Researcher: The target is a DnaD N-terminal domain-containing protein from Spiroplasma, possibly just one domain of it. Its site spans helices, loops and strands, and the binder is a nanobody.

Target sequence: MLNSLFNKGSINKWRFLLNHYKLINLSEEQLVLIMLIMNCSSSDKRFITPLEIATHSNFTEEKAKTMLDQLKQQGFINIKMKKSGLEMDLSPIFDKIIIIIENNQMNVERKFLYQQINNILAKPLTDDNKKTLNKYLDREISDFQLTLIINNHQNNKITFHELVKYIDAYINNKPKSLTKYNWLTD

Starting nanobody: QVQLQESGGGLVQPGGSLRLSCAASGRLPSRFEMSWFRQAPGKEREFVATALRSGDWIFYADSVQGRFTVSRDNAKNTVYLQMNSLKPEDTAVYYCAIANALRFGSGYDYWGQGTQVTVSS

Structure prediction before any mutation:
Amino acid sequence: MLNSLFNKGSINKWRFLLNHYKLINLSEEQLVLIMLIMNCSSSDKRFITPLEIATHSNFTEEKAKTMLDQLKQQGFINIKMKKSGLEMDLSPIFDKIIIIIENNQMNVERKFLYQQINNILAKPLTDDNKKTLNKYLDREISDFQLTLIINNHQNNKITFHELVKYIDAYINNKPKSLTKYNWLTD
Amino acid sequence: QVQLQESGGGLVQPGGSLRLSCAASGRLPSRFEMSWFRQAPGKEREFVATALRSGDWIFYADSVQGRFTVSRDNAKNTVYLQMNSLKPEDTAVYYCAIANALRFGSGYDYWGQGTQVTVSS
Repeated sequence: MLNSLFNKGSINKWRFLLNHYKLINLSEEQLVLIMLIMNCSSSDKRFITPLEIATHSNFTEEKAKTMLDQLKQQGFINIKMKKSGLEMDLSPIFDKIIIIIENNQMNVERKFLYQQINNILAKPLTDDNKKTLNKYLDREISDFQLTLIINNHQNNKITFHELVKYIDAYINNKPKSLTKYNWLTD
Repeated sequence: QVQLQESGGGLVQPGGSLRLSCAASGRLPSRFEMSWFRQAPGKEREFVATALRSGDWIFYADSVQGRFTVSRDNAKNTVYLQMNSLKPEDTAVYYCAIANALRFGSGYDYWGQGTQVTVSS
């Protein structure tokens, strides 16, 4: 979703970066340097030399060079080779931020699901229990399918082992051709 | 007028080596970058290598990484391409090109005539 909007130009990359750069621990100097690169490139992609950066800023050529080397070493920028020449790829910055934002959204949704599970358990979920549930949710069942299992046991207090048994039984009996699992192919 | 003279091309067996040079002269920009390109028969021209005027930033196409070495002599306005472990797919006309350093990524303003490199058994 977010990555698609970004690729269509629906999100202002300048504002996005300004609002989220702290998530990946960029310094204010690094932020300014990255914005200068974006400003000097009409496509966000052409290679911008330390000299060009210094011409458009208060950074010296040496400082700009040092900061670019650091960003490259930290994996925030890549230099790509195209048939037409060198390209500076800033995608790692945006990809790292997008991954963090999307993971945070997923964590909020799972907290709600854990709360529903705790309502039917004799003892609350432990951290180890949550790790086990996450393995199922990552590959085998959906949040909706787990909600159906939970709803079948609303009036009983069960153990976590009993819950896992019910999940395994669901997985072994679910329709093979029309499961939520097929939607993972988008 | 800017003039670029490539030299050092020729015929070589697979696994062999060649050293290309390109000397720039004439009314050069005050600050400029020199790069190597190549064009094989029936293909589009492609970037090969560059060494920036500062000497610290050196870039290679993936196809030549580890086999080619680019270097630059700023005093002579000359760029070199040492080509080792040559393969038949390296067969091409090799060009040097000049871009203004203040807008290097915007394109190359001047091109040499090229030197032929042929790798065949």

Modeller: Every structure and binding effect here is computed, not measured. Numbering is sequential along each chain, with no antibody scheme.

Researcher: One variant carries the binder mutations R31→M in CDR1 and L102→R in CDR3. Both original residues rest against target L51. Does the pair hurt binding?

Modeller: Yes, predicted binding falls, and no reliable pose emerges. Disturbed packing around target L51 may be responsible, through either mutation.

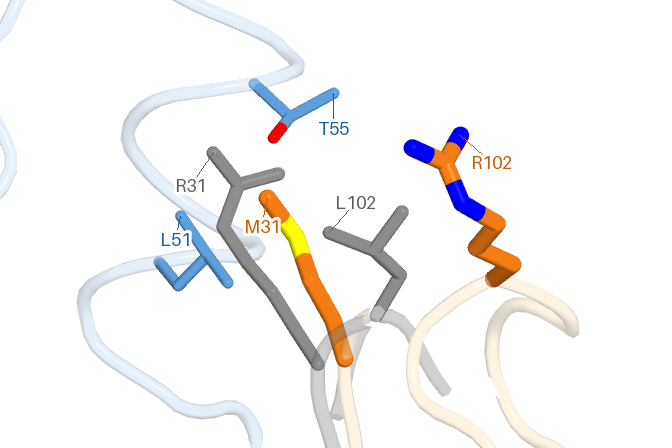
R31→M and L102→R are overlaid on the earlier pose near target L51 and T55, with old side chains gray, new ones orange and target residues blue. Each close-up shows one of several predicted models, with close polar atoms joined by dashes; a bond that most other predictions lack is treated as absent in the text.

Researcher: Take F59→E with Y108→L. In CDR2, F59 touches target F47, I79, M81 and L86, while Y108 grazes target S84. Is this variant a weaker or stronger partner?

Modeller: Much weaker, by prediction, with no dependable pose. A charged carboxylate probably suits that hydrophobic patch poorly, though Y108→L may contribute.

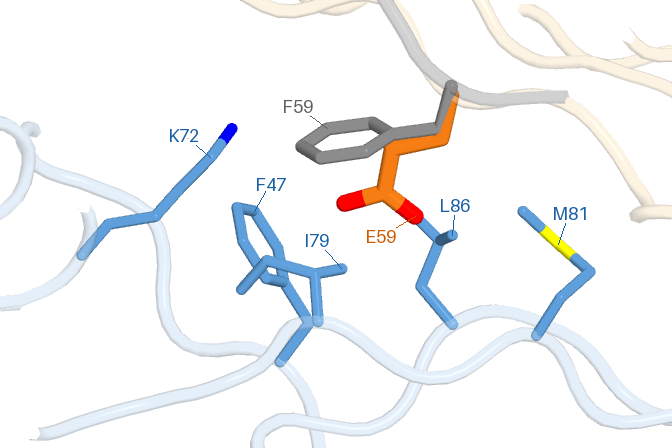
F59→E is overlaid on the earlier pose near target F47, I79, M81 and L86.

Researcher: G105→V and Y108→F alter CDR3, where G105 brushes target R46 and F47, and Y108 target S84. This variant and the baseline bind about equally: true or false?

Modeller: False; modelled binding is far worse, and the placement uncertain. Such light contacts explain little, although valine may restrict a backbone shape that glycine allows.

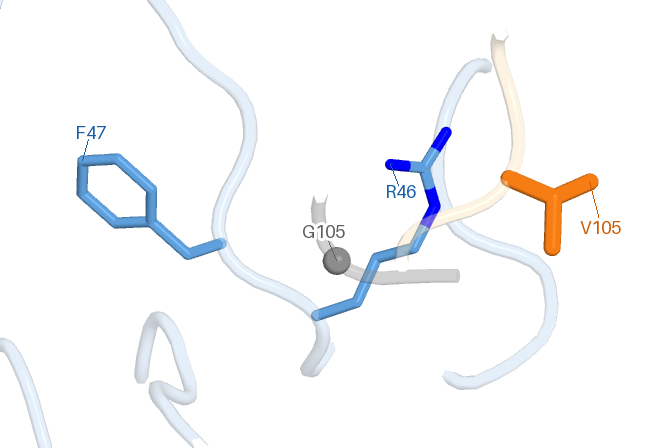
G105→V is overlaid on the earlier pose beside target R46 and F47.

Researcher: What happens with W57→K and L102→M? Binder W57 lies against target F47, K65, L68 and D69, hydrogen-bonding to the last, and L102 meets target L51.

Modeller: Predicted binding drops sharply, leaving no trustworthy pose. Lysine probably cannot replace the broad indole surface, but its effect isn't isolated.

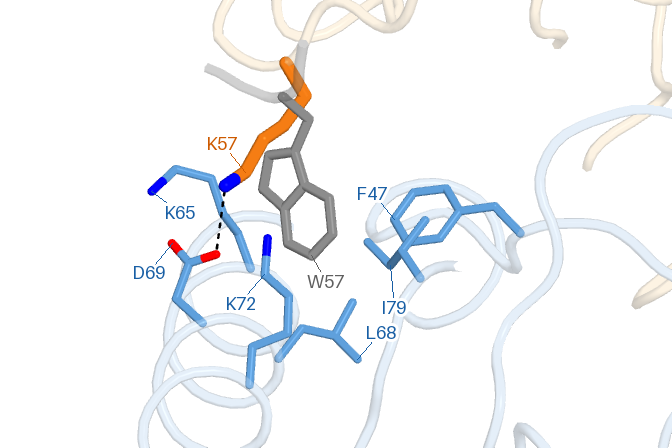
W57→K is shown with target F47, K65, L68 and D69.

Researcher: R53→S and S54→V change CDR2 residues that have no consistent target contact. Do they hurt binding?

Modeller: No, they are predicted to help, and this becomes the baseline. S53 hydrogen-bonds to target E61, as does the backbone of V54, which nestles against target P50, E61 and K65. The pose shifts: binder R31 gains packing and a hydrogen bond with target T55, and binder E33 reaches target L51. Meanwhile, F59 and F104 stop packing against target F47, and L102 against target L51. The gains plausibly outweigh those losses.

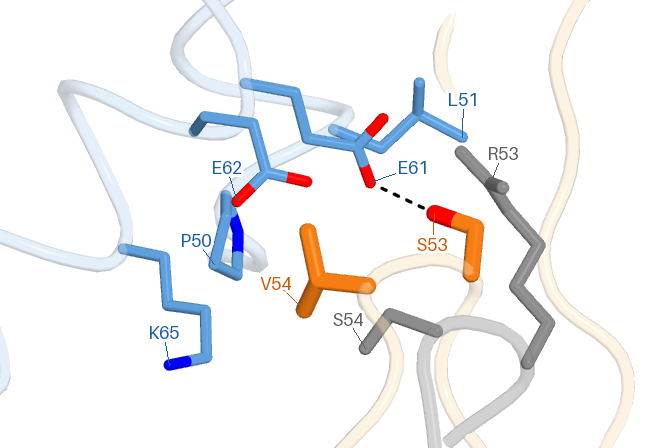
R53→S and S54→V are shown with target P50, E61 and K65.

Researcher: Now F59→I with G107→E. Here F59 contacts target I79 and L86, and G107 skims target R46. Weaker or stronger?

Modeller: Far weaker in the prediction, without a settled pose. Isoleucine stays hydrophobic, so either the ring's shape or the glycine's compactness may matter.

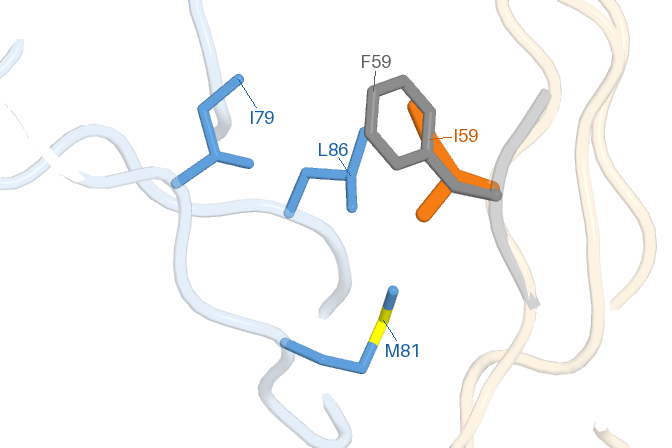
F59→I is overlaid on the earlier pose near target I79, M81 and L86.

Researcher: Consider W57→Y and Y108→D. W57 now adds target P50 and I79 to its earlier contacts, and Y108 still grazes target S84. True or false: binding stays about equal?

Modeller: False; computed binding is much worse, with no clear placement. Tyrosine may cover too little of the tryptophan's patch, though the new aspartate could also be costly.

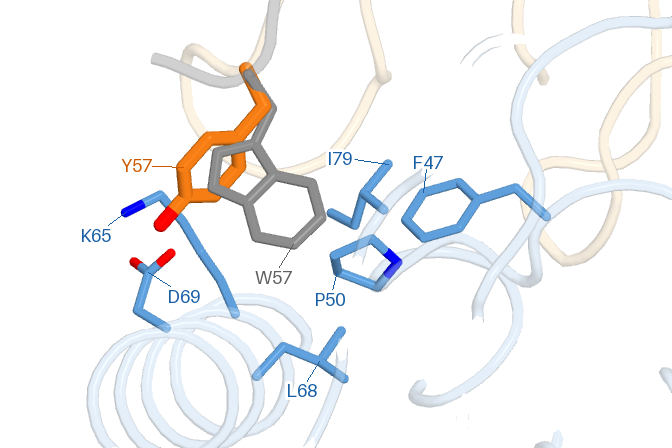
W57→Y is overlaid on the earlier pose among target F47, P50, K65 and D69.

Researcher: T50→R and G107→L replace residues in faint contact with target L86 and R46, respectively. What happens to binding?

Modeller: It is expected to fall steeply, and the pose is unresolved. Both mutations add bulk close to the target, so crowding is one possibility.

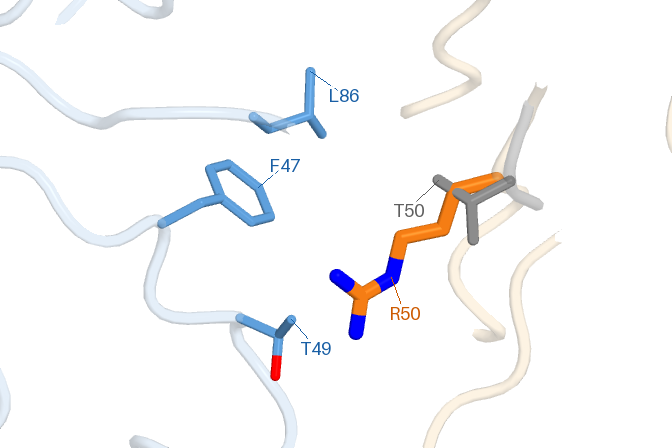
T50→R is shown with target F47, T49 and L86.

Researcher: Do S53→P and D56→Y hurt binding? S53 hydrogen-bonds to target E61, while D56 only brushes target K65 in this baseline.

Modeller: Yes, the predicted loss is large, with no convincing pose. Proline removes a hydroxyl and constrains the loop, and tyrosine removes a negative charge near lysine. Either could matter.

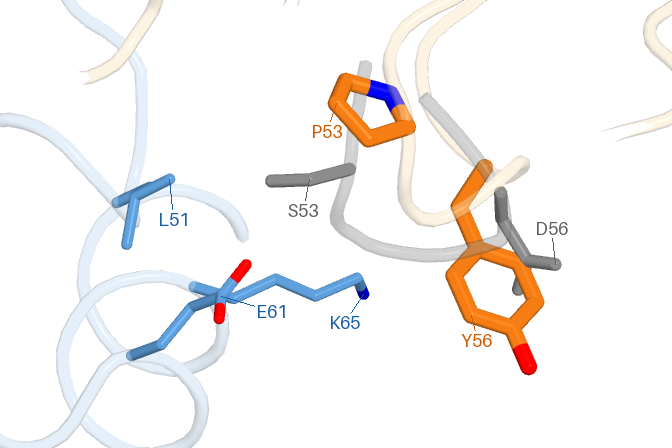
S53→P and D56→Y are shown with target L51, E61 and K65.

Researcher: V54→H and W57→I change residues that share target P50 and K65 and hydrogen-bond to target E61 and D69, respectively. Is this partner weaker or stronger?

Modeller: Much weaker, as modelled, and it cannot be placed reliably. Losing the indole again seems a likely cause, although histidine may also fit poorly.

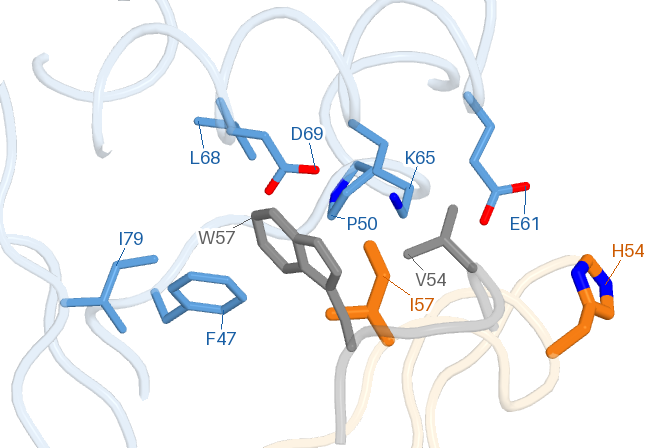
V54→H and W57→I are shown with target P50, E61, K65 and D69.

Researcher: Take L52→F and A101→S. L52 meets target F47 and T49. A101 sits against target L51 and E52, with a backbone hydrogen bond to target H56. The variant matches the baseline: true or false?

Modeller: False; predicted binding is far worse, with no firm pose. Phenylalanine may be too bulky, or serine too polar for the alanine's niche.

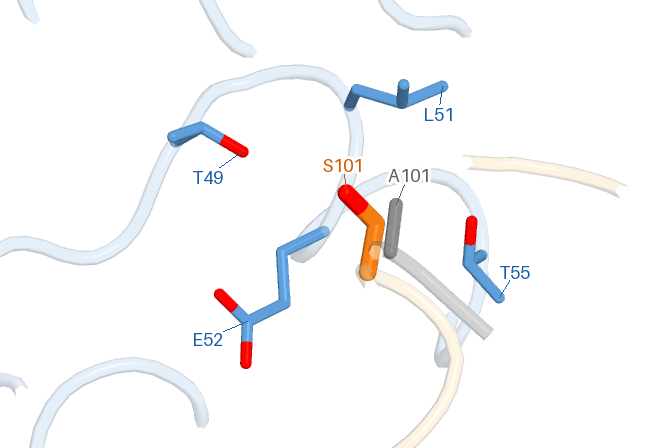
A101→S is shown with target T49, L51, E52 and T55.

Researcher: What happens with A99→L and L102→E? In CDR3, A99 just reaches target R46, and the L102 backbone hydrogen-bonds to target H56.

Modeller: Predicted binding goes up, and both mutations join the baseline. L99 lies against target E52, while E102 only skims target T55 and H56. Binder W57 loses its hydrogen bond to target D69, and both W57 and F59 lose their packing with target I79. Leucine may fill spare space, but the contacts don't fully explain the gain.

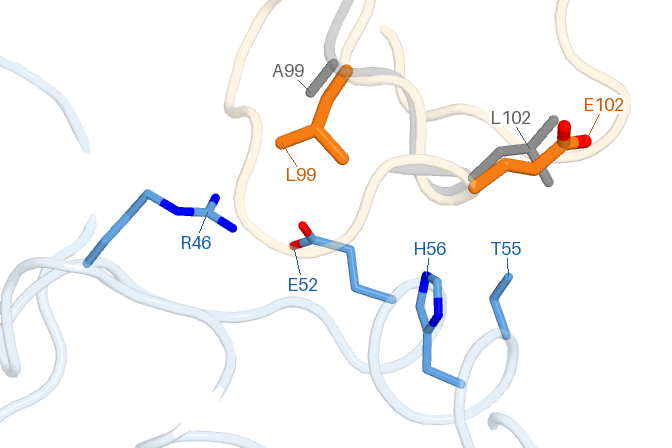
A99→L and L102→E are shown with target R46, E52, T55 and H56.

Researcher: Do G105→D and S106→T hurt binding? G105 lightly touches target C40, R46 and E52, and S106 grazes target R46.

Modeller: No, modelled binding is essentially unchanged, so the baseline stays. D105 makes a backbone-to-backbone hydrogen bond with target C40, plus packing and hydrogen bonds with target S42. T106 has no lasting contact. The cost of stripping water from aspartate may cancel the new bonds.

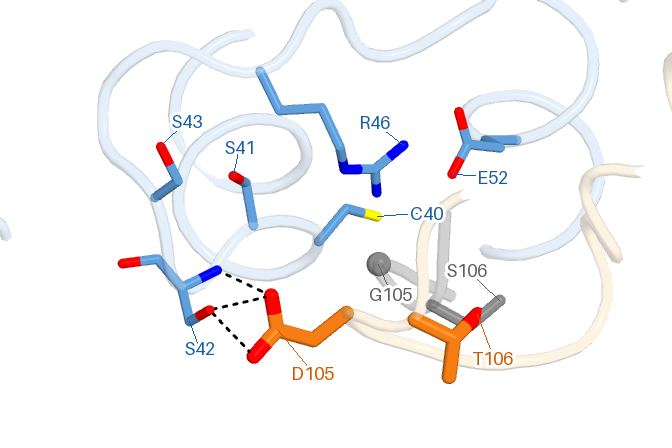
G105→D and S106→T are shown with target C40, S42 and R46.

Researcher: Consider F104→K with S106→G. F104 lies against target L36, C40 and H56, its backbone hydrogen-bonding to the last, and S106 brushes target R46. Weaker or stronger?

Modeller: Stronger, the prediction suggests, making this the baseline. K104 keeps only the packing with target H56, but the G106 backbone hydrogen-bonds to target R46, which binder L99 now also presses against. Glycine may let the loop settle closer, though neither mutation is isolated.

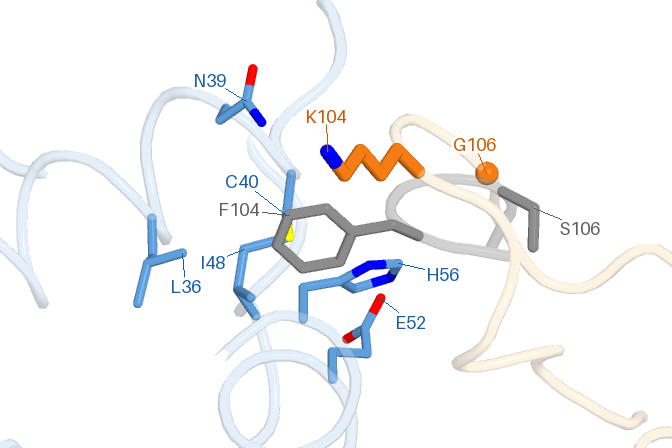
F104→K and S106→G are shown with target L36, C40 and H56.

Researcher: Now V54→Y and G106→E. V54 contacts target P50, E61, E62 and K65, and G106 has that backbone bond to target R46. True or false: binding is about equal?

Modeller: False; it is predicted to be far worse. Y54 loses target P50 but keeps the other contacts. E106 forms a salt bridge with target R46 and hydrogen bonds with target S41, S42 and S43. Binder L99 loses target R46, while L52 and F59 gain target F47, and K104 gains target C40. These contacts don't explain so large a drop; strain or buried charge might.

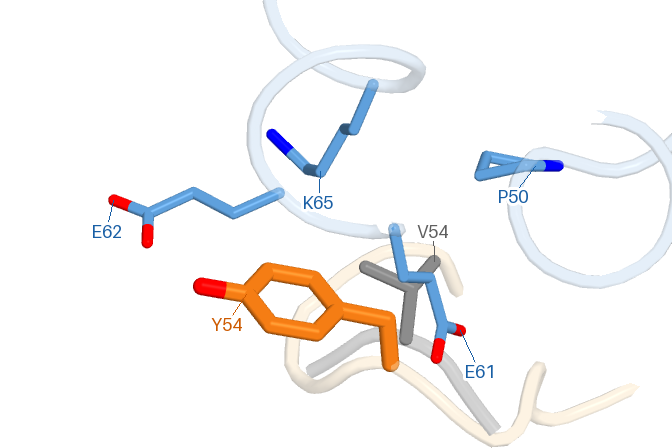
V54→Y is shown with target P50, E61, E62 and K65.

Researcher: Which design comes out best overall?

Modeller: The one carrying R53→S, S54→V, A99→L, L102→E, F104→K and S106→G. Its interface is confidently modelled, and its predicted binding is far better than the starting design's.

Its sequence: QVQLQESGGGLVQPGGSLRLSCAASGRLPSRFEMSWFRQAPGKEREFVATALSVGDWIFYADSVQGRFTVSRDNAKNTVYLQMNSLKPEDTAVYYCAILNAERKGGGYDYWGQGTQVTVSS

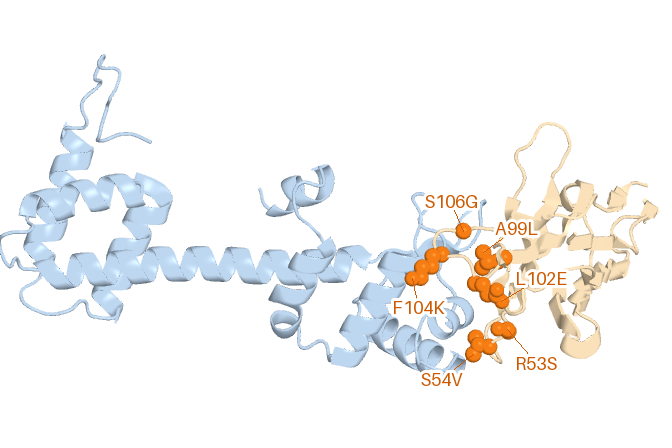
The whole final complex shows the target in pale blue and the binder in pale orange, with side chains that differ from the start as orange spheres.

Researcher: What does this target want from a binder?

Modeller: In CDR2, the predictions favor a small hydrogen-bonding residue at 53 for target E61, a compact hydrophobe at 54 beside target P50, and tryptophan at 57 across target F47, P50, K65, L68 and D69. Around them, L52 meets target T49, D56 pairs with target K65, and aromatic F59 covers target L86.

In CDR3, they favor leucine at 99 against target R46 and E52, alanine at 101 by target L51, and glycines at 105 and 106, whose backbones bond to target C40 and R46. Lysine serves at 104 beside target H56, and aspartate appears tolerated at 105. Elsewhere, binder R31 holds target L51 and T55, while framework E46 and F47 meet the region around target K83.

The predictions argue against replacing W57 or F59, putting rings at 54, or enlarging 50 and 107. Because the mutations come in pairs, each preference is an inference, and extra hydrogen bonds alone do not ensure better predicted binding.